Interviewer: What is the target?

Designer: An NAD-dependent epimerase/dehydratase domain-containing protein from Rhodococcus sp. 2G. The site combines several helices and neighbouring loops, with both charged and hydrophobic side chains.

Interviewer: The target sequence is MHATDYDLIINAAGQIWGDPATIRRRLETATADAIDAATAADCPLIHIGSSLEYGPRNSPQWSDETAELRPTSPYALCKAATSEQVLEYPRGVVIRSGLVLSRDISSQSLLGKIRDQAAAAAAPTDTVPAEALSMVRNPVHVDDLASAVATIARFALQQRLTHNVYNCAGPSATTVGTLAAHVRKQYSLPPLEVDPSVPALYDLISTDRLRQETGWQPRYSIESGDWLD

The starting nanobody, our initial reference, is EVQLVESGGGLVQPGGSLRLSCAASGYTSGIDSMGWYRQAPGKGREFVAAISRGGNTDYADSVKGRFTISRDNSKNTVYLQMNSLRAEDTAVYYCAADFPGFPDLAYWGQGTQVTVSS

A model of the two together, with the target as the first chain:
């Protein structure tokens, strides 16, 4: 990060693989450094948060940016805390992103682990938790997230933003199981068995603020599997 | 399914010590990081310490130098040695386990009360 060279700083630190004991400190350090750099440059700071800051719901309601934060995991707690730090900076802006999808699916990612899970009922030691497959989300393609960041950055530089938190996600609710089925079909793998006794939880966020204030529109439908093209 | 059971909480005088334990049972092979969080009355849950399967550690600044996290992989158990306890350490302490790659998922214990009071 080259603070002295920028009219704008973007903090996209959010890596969830590598040494898990140090992920929190790395995210907190990167965020503190970004705030320091933005302060020194007196410029906007755009921080990529997570829809997981809202926490999962037990009904299919969509969270807007005014929804209560109820983070329920170590990662979500860390993202909520670092987003809060950014919002203390007067020129800080948080984008709460839904689940991000791309063609390039790391074996360490959520979909990579689900893709790689054995379909057989044999009790393998590295199975994906059943709750992951039944979660309902509105994922966003990485290119649509990137276009949202660019749009918000442009509005921030023009002093046209009227809020400091914006949700960014895809247009359609889908289960993680459906996403996994698209990926597994690409690799000629059988679909995973979904446990019907596991109740659905919902990580759905509204993008009305972003779309209405900036004209941003997602290109990818997601549910159809078009993100793999 | 993973279950986490904490033990070792109690009442202690300022300057005293306690050792917390968290035993993990069930389907534990996917767990890479375990750690401790705490929640004081009227406050949100905050990070205390974490340890990876490989032994790398992280601590909140407020406890660094006073608390030590350790792990016995053969027993799937993590420990928190708490020395030089202060009144502000009073809280319910929760053990947590998470899975890298599954940021929406975590397992939590029931919590154990630590009270530092003269």
């Amino acid at each position: 990060m080259h603070a002295t060279d920028y009219d704008l700083i973007i903090n996209a630190a959010g890596q969830i693989w590598g040494d898990p004991a140090t992920i929190r400190r790395r995210l907190e350090t990167a965020t503190a450094d970004a705030i320091d750099a933005a302060t020194a440059a007196d410029c906007p700071l755009i921080h990529i948060g997570s829809s997981l800051e809202y926490g999962p719901r037990n009904s299919p309601q969509w969270s807007d940016e005014t929804a209560e934060l109820r983070p329920t995991s170590p990662y979500a707690l860390c993202k909520a805390a670092t987003s809060e730090q950014v919002l203390e900076y007067p020129r800080g802006v948080v984008i709460r992103s839904g689940l991000v999808l791309s063609r390039d699916i790391s074996s360490q990612s959520l979909l990579g682990k689900i893709r790689d899970q054995a379909a057989a009922a044999a009790a393998p030691t590295d199975t994906v938790p059943a709750e992951a497959l039944s979660m309902v989300r509105n994922p966003v393609h990485v290119d649509d997230l990137a276009s949202a960041v660019a749009t918000i950055a442009r509005f921030a530089l023009q002093q046209r933003l009227t809020h400091n938190v914006y949700n960014c996600a895809g247009p359609s609710a889908t289960t993680v199981g459906t996403l996994a089925a698209h990926v597994r079909k690409q690799y000629s793998l059988p679909p995973l068995e979904v446990d019907p006794s596991v109740p659905a939880l919902y990580d759905l966020i509204s993008t009305d603020r972003l779309r209405q204030e900036t004209g941003w529109q997602p290109r990818y439908s997601i549910e159809s599997g078009d993100w793999l093209d | 399914e993973v279950q986490l059971v904490e033990s070792g909480g109690g009442l202690v005088q300022p300057g005293g010590s306690l050792r917390l334990s968290c035993a993990a049972s069930g389907y534990t092979s996917g767990i890479d990081s375990m750690g401790w969080y705490r929640q004081a009355p009227g406050k949100g849950r905050e990070f205390v310490a974490a340890i990876s399967r490989g032994g790398n550690t992280d601590y909140a600044d407020s406890v660094k130098g006073r608390f030590t996290i350790s792990r016995d992989n053969s027993k799937n158990t993590v420990y928190l040695q708490m020395n030089s306890l202060r009144a502000e350490d009073t809280a319910v302490y929760y053990c947590a386990a998470d899975f890298p790659g599954f940021p929406d998922l975590a397992y939590w214990g029931q919590g154990t009360q630590v009270t530092v009071s003269s």

How are swaps judged?

Designer: All structures and binding effects are computed, with nothing measured. Swaps are always in the binder, and numbering is sequential along each chain rather than antibody-style.

Interviewer: What about Y27Q/D32M/F102Q/D104Y?

Designer: Y27 touches target P124 and T125, D32 meets P20, F102 nestles among L110, K113, V128, P129 and A132, and D104 pairs with R137. Predicted affinity decreases. Q27 loses contact and Q102 keeps only L110 and P129, suggesting lost hydrophobic packing. Y104 touches R137 without a salt bridge.

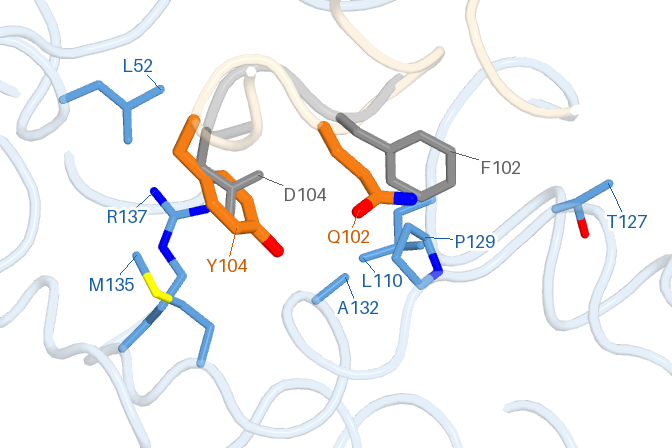
D104Y and F102Q near target L110, P129 and R137, with old side chains gray, new ones orange and target residues blue. Only one of the repeated predictions is pictured each time, with dashes for its possible hydrogen bonds; the text follows the consensus of the predictions, so the two can differ.

Interviewer: And S29Q/S52N/N56W/D58E?

Designer: S29 rests on target T125, S52 grazes D19, N56 hydrogen-bonds to D19, and D58 pairs with R25. The mutant is predicted to bind worse. N52 takes over bonding to D19 and E58 reaches both R24 and R25, but Q29 and W56 make little contact, which may offset those gains.

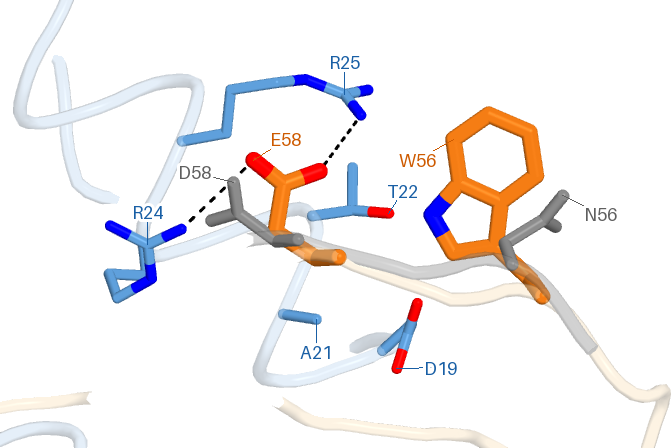
D58E and N56W near target D19, R24 and R25.

Interviewer: How does S33I/D58G/D104L/Y107F fare?

Designer: S33 meets target P20, D58 and D104 pair with R25 and R137, and Y107 has no steady partner. Predicted affinity decreases sharply. L104 lies against L52 and M135, but both salt bridges disappear, a plausible cost.

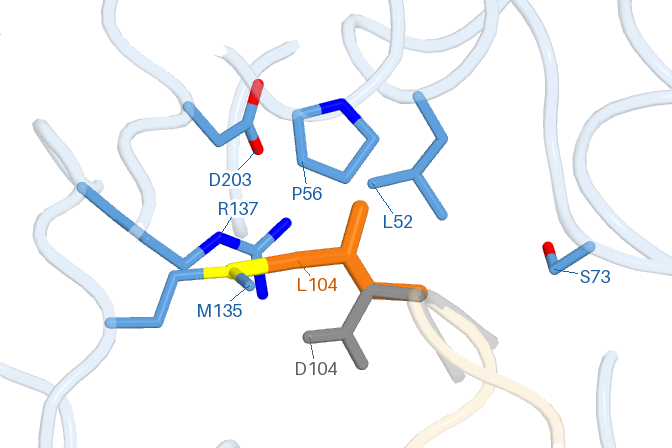
D104L near target L52, M135 and R137.

Interviewer: What happens with D58A/F102I?

Designer: These replace the partner of target R25 and the ring beside L110. It is predicted to bind more weakly. A58 touches only A21, and I102 misses K113 and V128. Either the lost charge or the smaller side chain could be responsible.

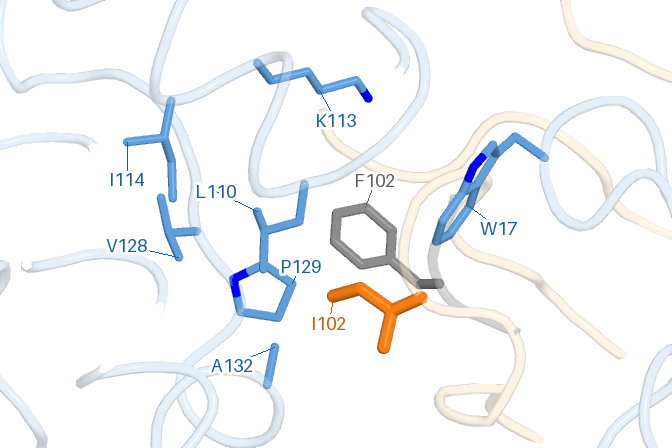
F102I near target L110, K113 and V128.

Interviewer: And Y27V/Y59L?

Designer: Y27 hydrogen-bonds to target T125's backbone, and Y59's backbone bonds to R25. Predicted affinity increases, making this the reference. Both bonds go, though V27 retains P124. Binder A50 gains target A21 and L105 gains E131, but the contacts don't clearly explain the improvement.

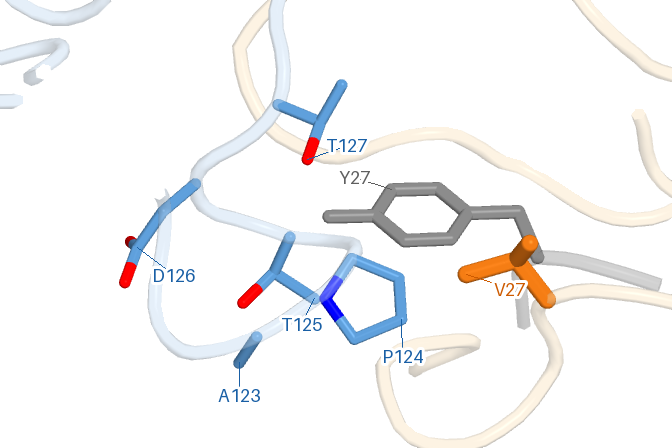
Y27V near target P124 and T125.

Interviewer: What about G30H/A50P/N56S/G101R?

Designer: G30 grazes target T125, A50 touches A21, N56 bonds to D19, and G101 skims the area around L110. This is predicted to bind worse, although H30 reaches T127, R101 pairs with D126, and S56 still bonds to D19. Perhaps losing glycines or adding proline strains the backbone.

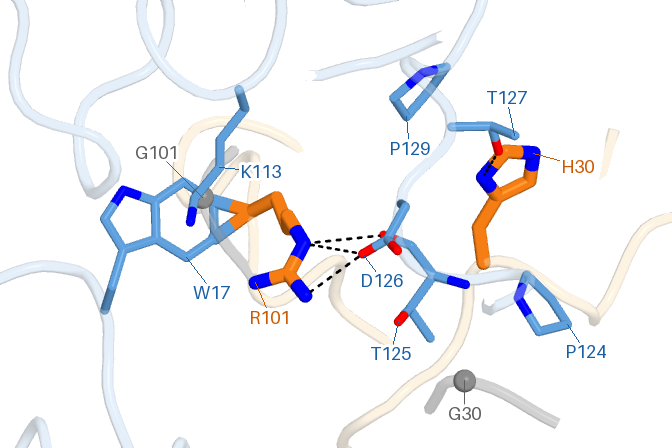
G101R and G30H near target K113, D126 and T127.

Interviewer: And D32M/F102L?

Designer: D32 touches target P20, while F102 spans L110 to A132. Predicted affinity decreases. M32 has no steady partner and L102 keeps only L110. Like glutamine and isoleucine, leucine seems to cover less of this patch than the ring.

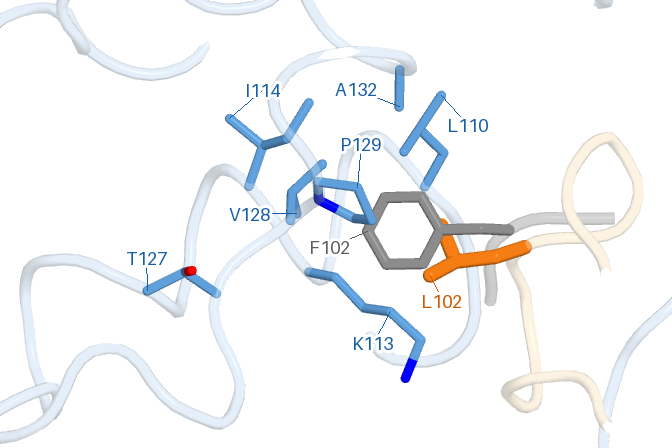
F102L near target L110, P129 and A132.

Interviewer: What does P100G/P103Q do?

Designer: P100 brushes target K113, and P103 touches Y75 while its backbone bonds to S73. The mutant is predicted to bind more tightly and becomes the reference. Q103 keeps Y75, binder D32 gains a salt bridge with K113, and L59's backbone bonds to R25. Removing the prolines may let CDR3, the third binding loop, settle differently.

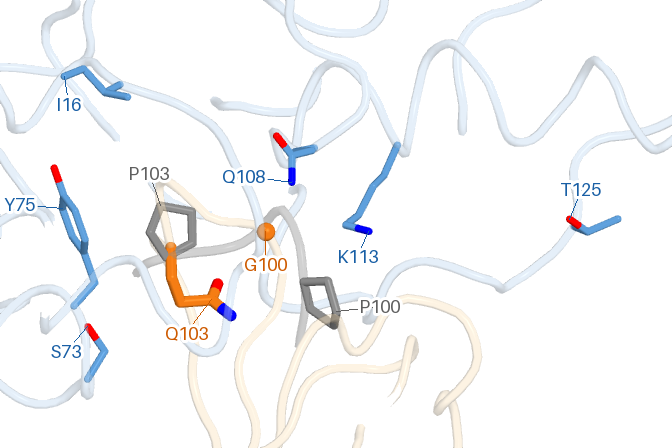
P103Q and P100G near target S73, Y75 and K113.

Interviewer: How about N56K/L59W/D104H/A106L?

Designer: N56 bonds to target D19, L59's backbone to R25, D104 pairs with R137, and A106 rests on S73 and P74. Predicted binding is far worse. No reliable arrangement emerges, so the cause is unclear.

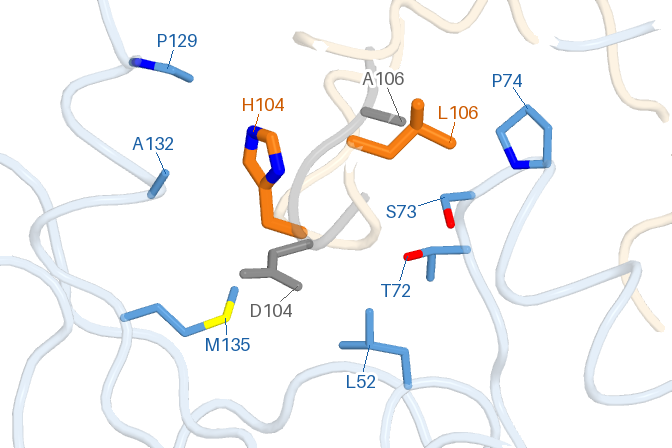
D104H and A106L near target L52, S73 and P74.

Interviewer: And S33T/S52V?

Designer: Both serines touch target P20, and S52 also hydrogen-bonds to D19. Predicted affinity falls steeply. T33 keeps P20, but valine cannot make that bond. Binder N56 also loses its bond to D19, and D32 its bridge to K113, suggesting the disturbance spreads.

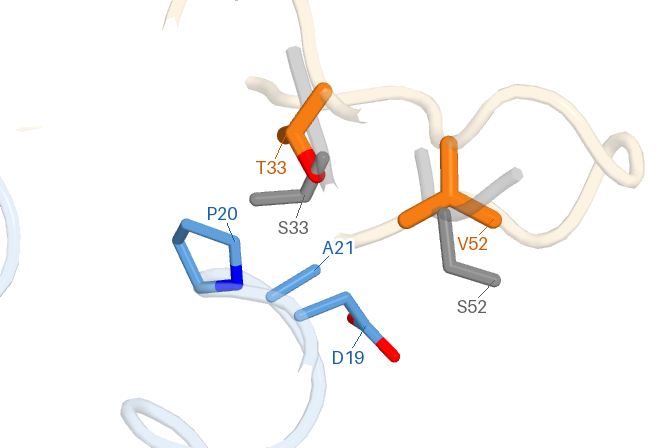
S52V and S33T near target D19, P20 and A21.

Interviewer: What about A50G/D104F?

Designer: A50 touches target A21, and D104 pairs with R137. Predicted affinity is essentially unchanged, so the reference stays. G50 hardly reaches A21, while F104 lies against L52, A132 and M135. Hydrophobic contact may compensate, so this salt bridge looks replaceable.

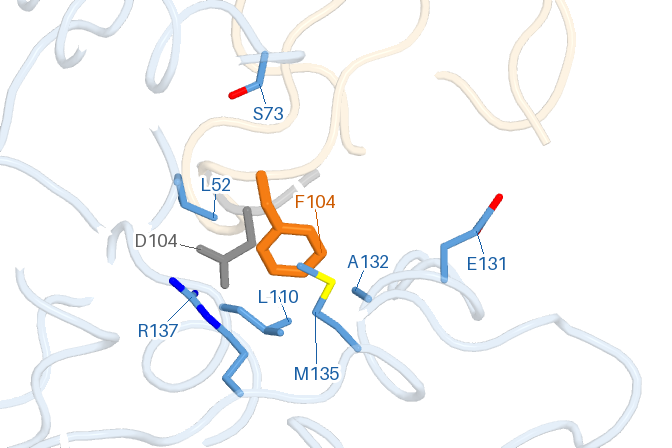
D104F near target L52, M135 and R137.

Interviewer: And D32Y/D58P?

Designer: These aspartates pair with target K113 and R25, respectively. The mutant is predicted to bind much more weakly, and the model cannot place it confidently. Removing both charges may be why, though proline could also distort the backbone.

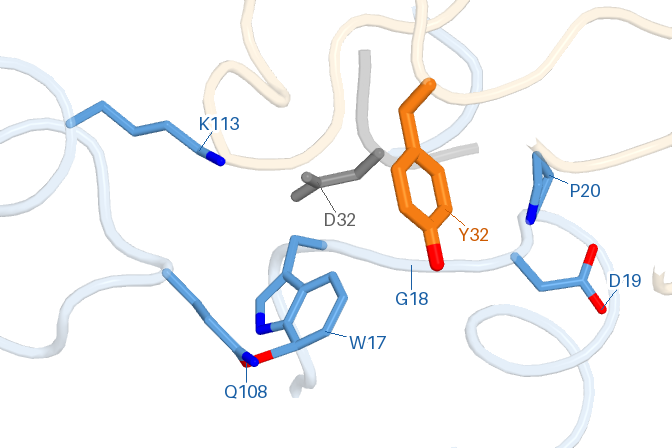
D32Y near target P20 and K113.

Interviewer: What comes of D32F/N56S?

Designer: D32 contacts target P20 and K113, and N56 bonds to D19. There is a large decrease in predicted affinity. Neither replacement holds a partner, and binder S52 slips off P20 and A21. The lost bridge to K113 is a plausible contributor.

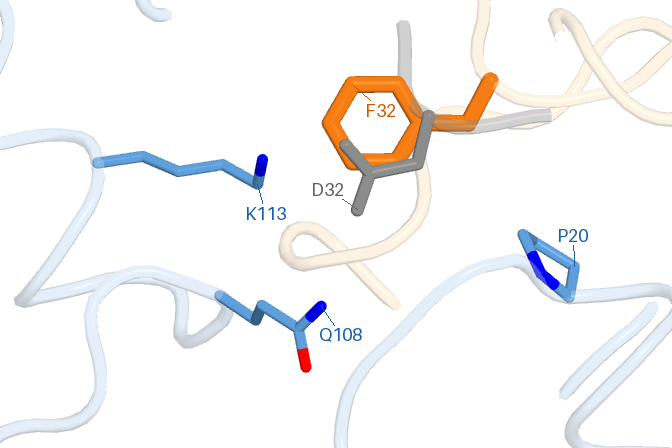
D32F near target P20, Q108 and K113.

Interviewer: And S29F/S33F/N56G/D98E?

Designer: S29 grazes target T127, S33 touches P20, N56 bonds to D19, and D98 only brushes P74. This is predicted to bind better and becomes the reference. F29 covers T127 and P129, F33 spans P20 and P74, and E98 reaches Y75's backbone. Rings against prolines may outweigh the bond G56 gives up, though no swap can be credited alone.

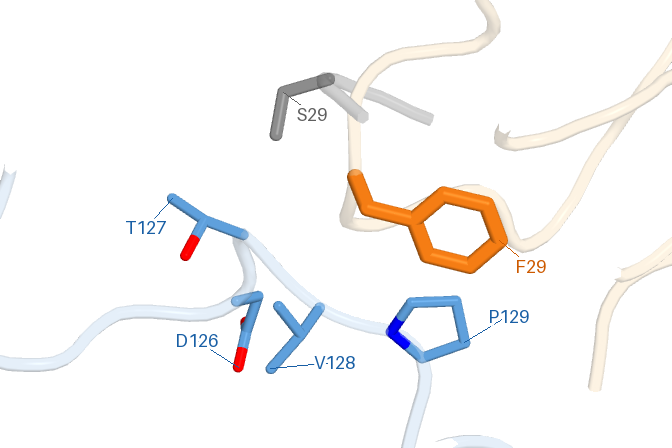
S29F near target T127 and P129.

Interviewer: What about F29S/S52T?

Designer: F29 lies on target T127 and P129, and S52 bonds to D19. Predicted affinity drops substantially. S29 loses that packing, and T52 touches D19 without bonding, despite its hydroxyl. Both losses probably matter.

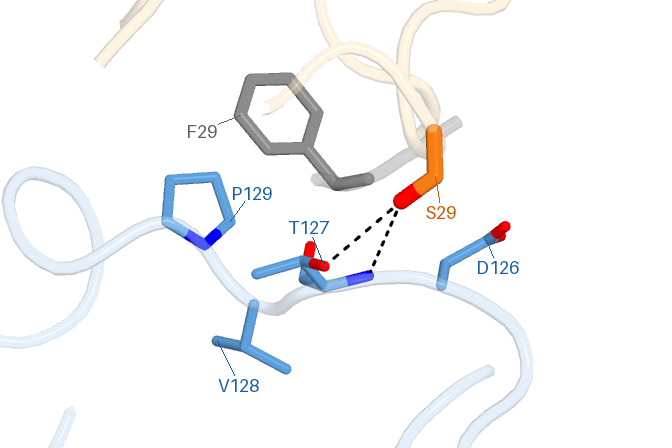
F29S near target T127 and P129.

Interviewer: And D58S/F99A/L105D/Y107S?

Designer: D58 pairs with target R24 and R25, F99 covers L110, V128 and P129, L105 touches P129 and E131, and Y107 bonds to E131. It is predicted to bind far worse, with no dependable placement. Plausibly, it sheds too much packing and charge pairing while putting an acid beside E131.

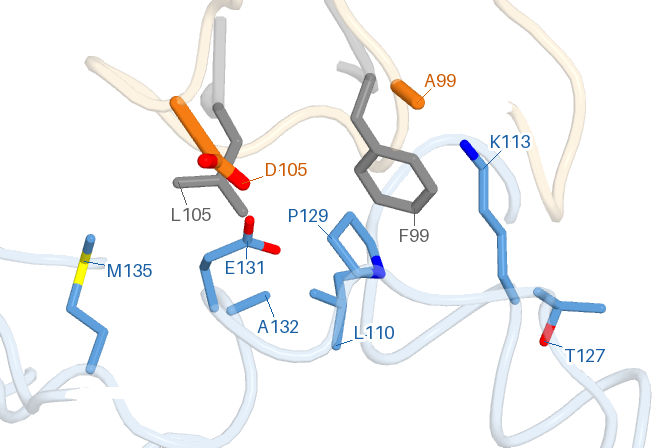
L105D and F99A, laid onto the reference's pose, near target L110, P129 and E131.

Interviewer: Which design is best overall?

Designer: The one combining Y27V/Y59L, P100G/P103Q and S29F/S33F/N56G/D98E. It is predicted to bind far better than the start, with a confidently modelled interface.

Its sequence is EVQLVESGGGLVQPGGSLRLSCAASGVTFGIDFMGWYRQAPGKGREFVAAISRGGGTDLADSVKGRFTISRDNSKNTVYLQMNSLRAEDTAVYYCAAEFGGFQDLAYWGQGTQVTVSS

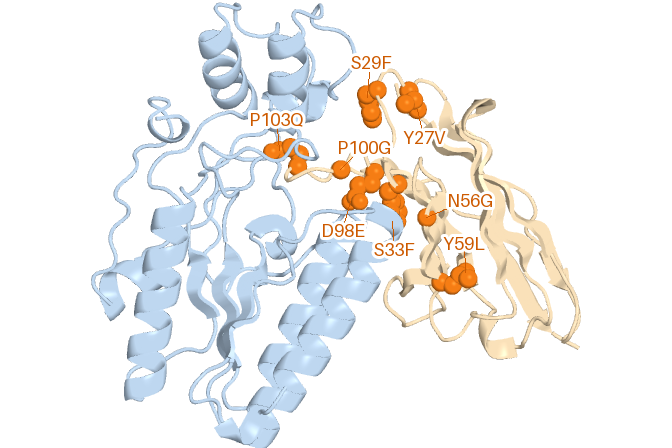
The whole final complex, with the target pale blue, the binder pale orange and changed side chains as orange spheres.

Interviewer: So what does this target want?

Designer: The predictions favor aromatic cover for its prolines and leucines: binder F29 and F99 around target P129, F33 across P20 and P74, and Y37 and W108 on P74 and L77. Binder F102 now meets target W17 and L99, with Q103 bonding to R137.

They also favor aspartates at binder 32 and 58, facing target K113 and R24/R25, serine at 52 for D19, and glutamate at 98 for Y75's backbone. Position 104 appears to accept aspartate or phenylalanine.

Avoid removing the charges at 32 and 58, enlarging S52 or shrinking F102. Every mutant doing so is predicted to bind worse, though each also carries other swaps.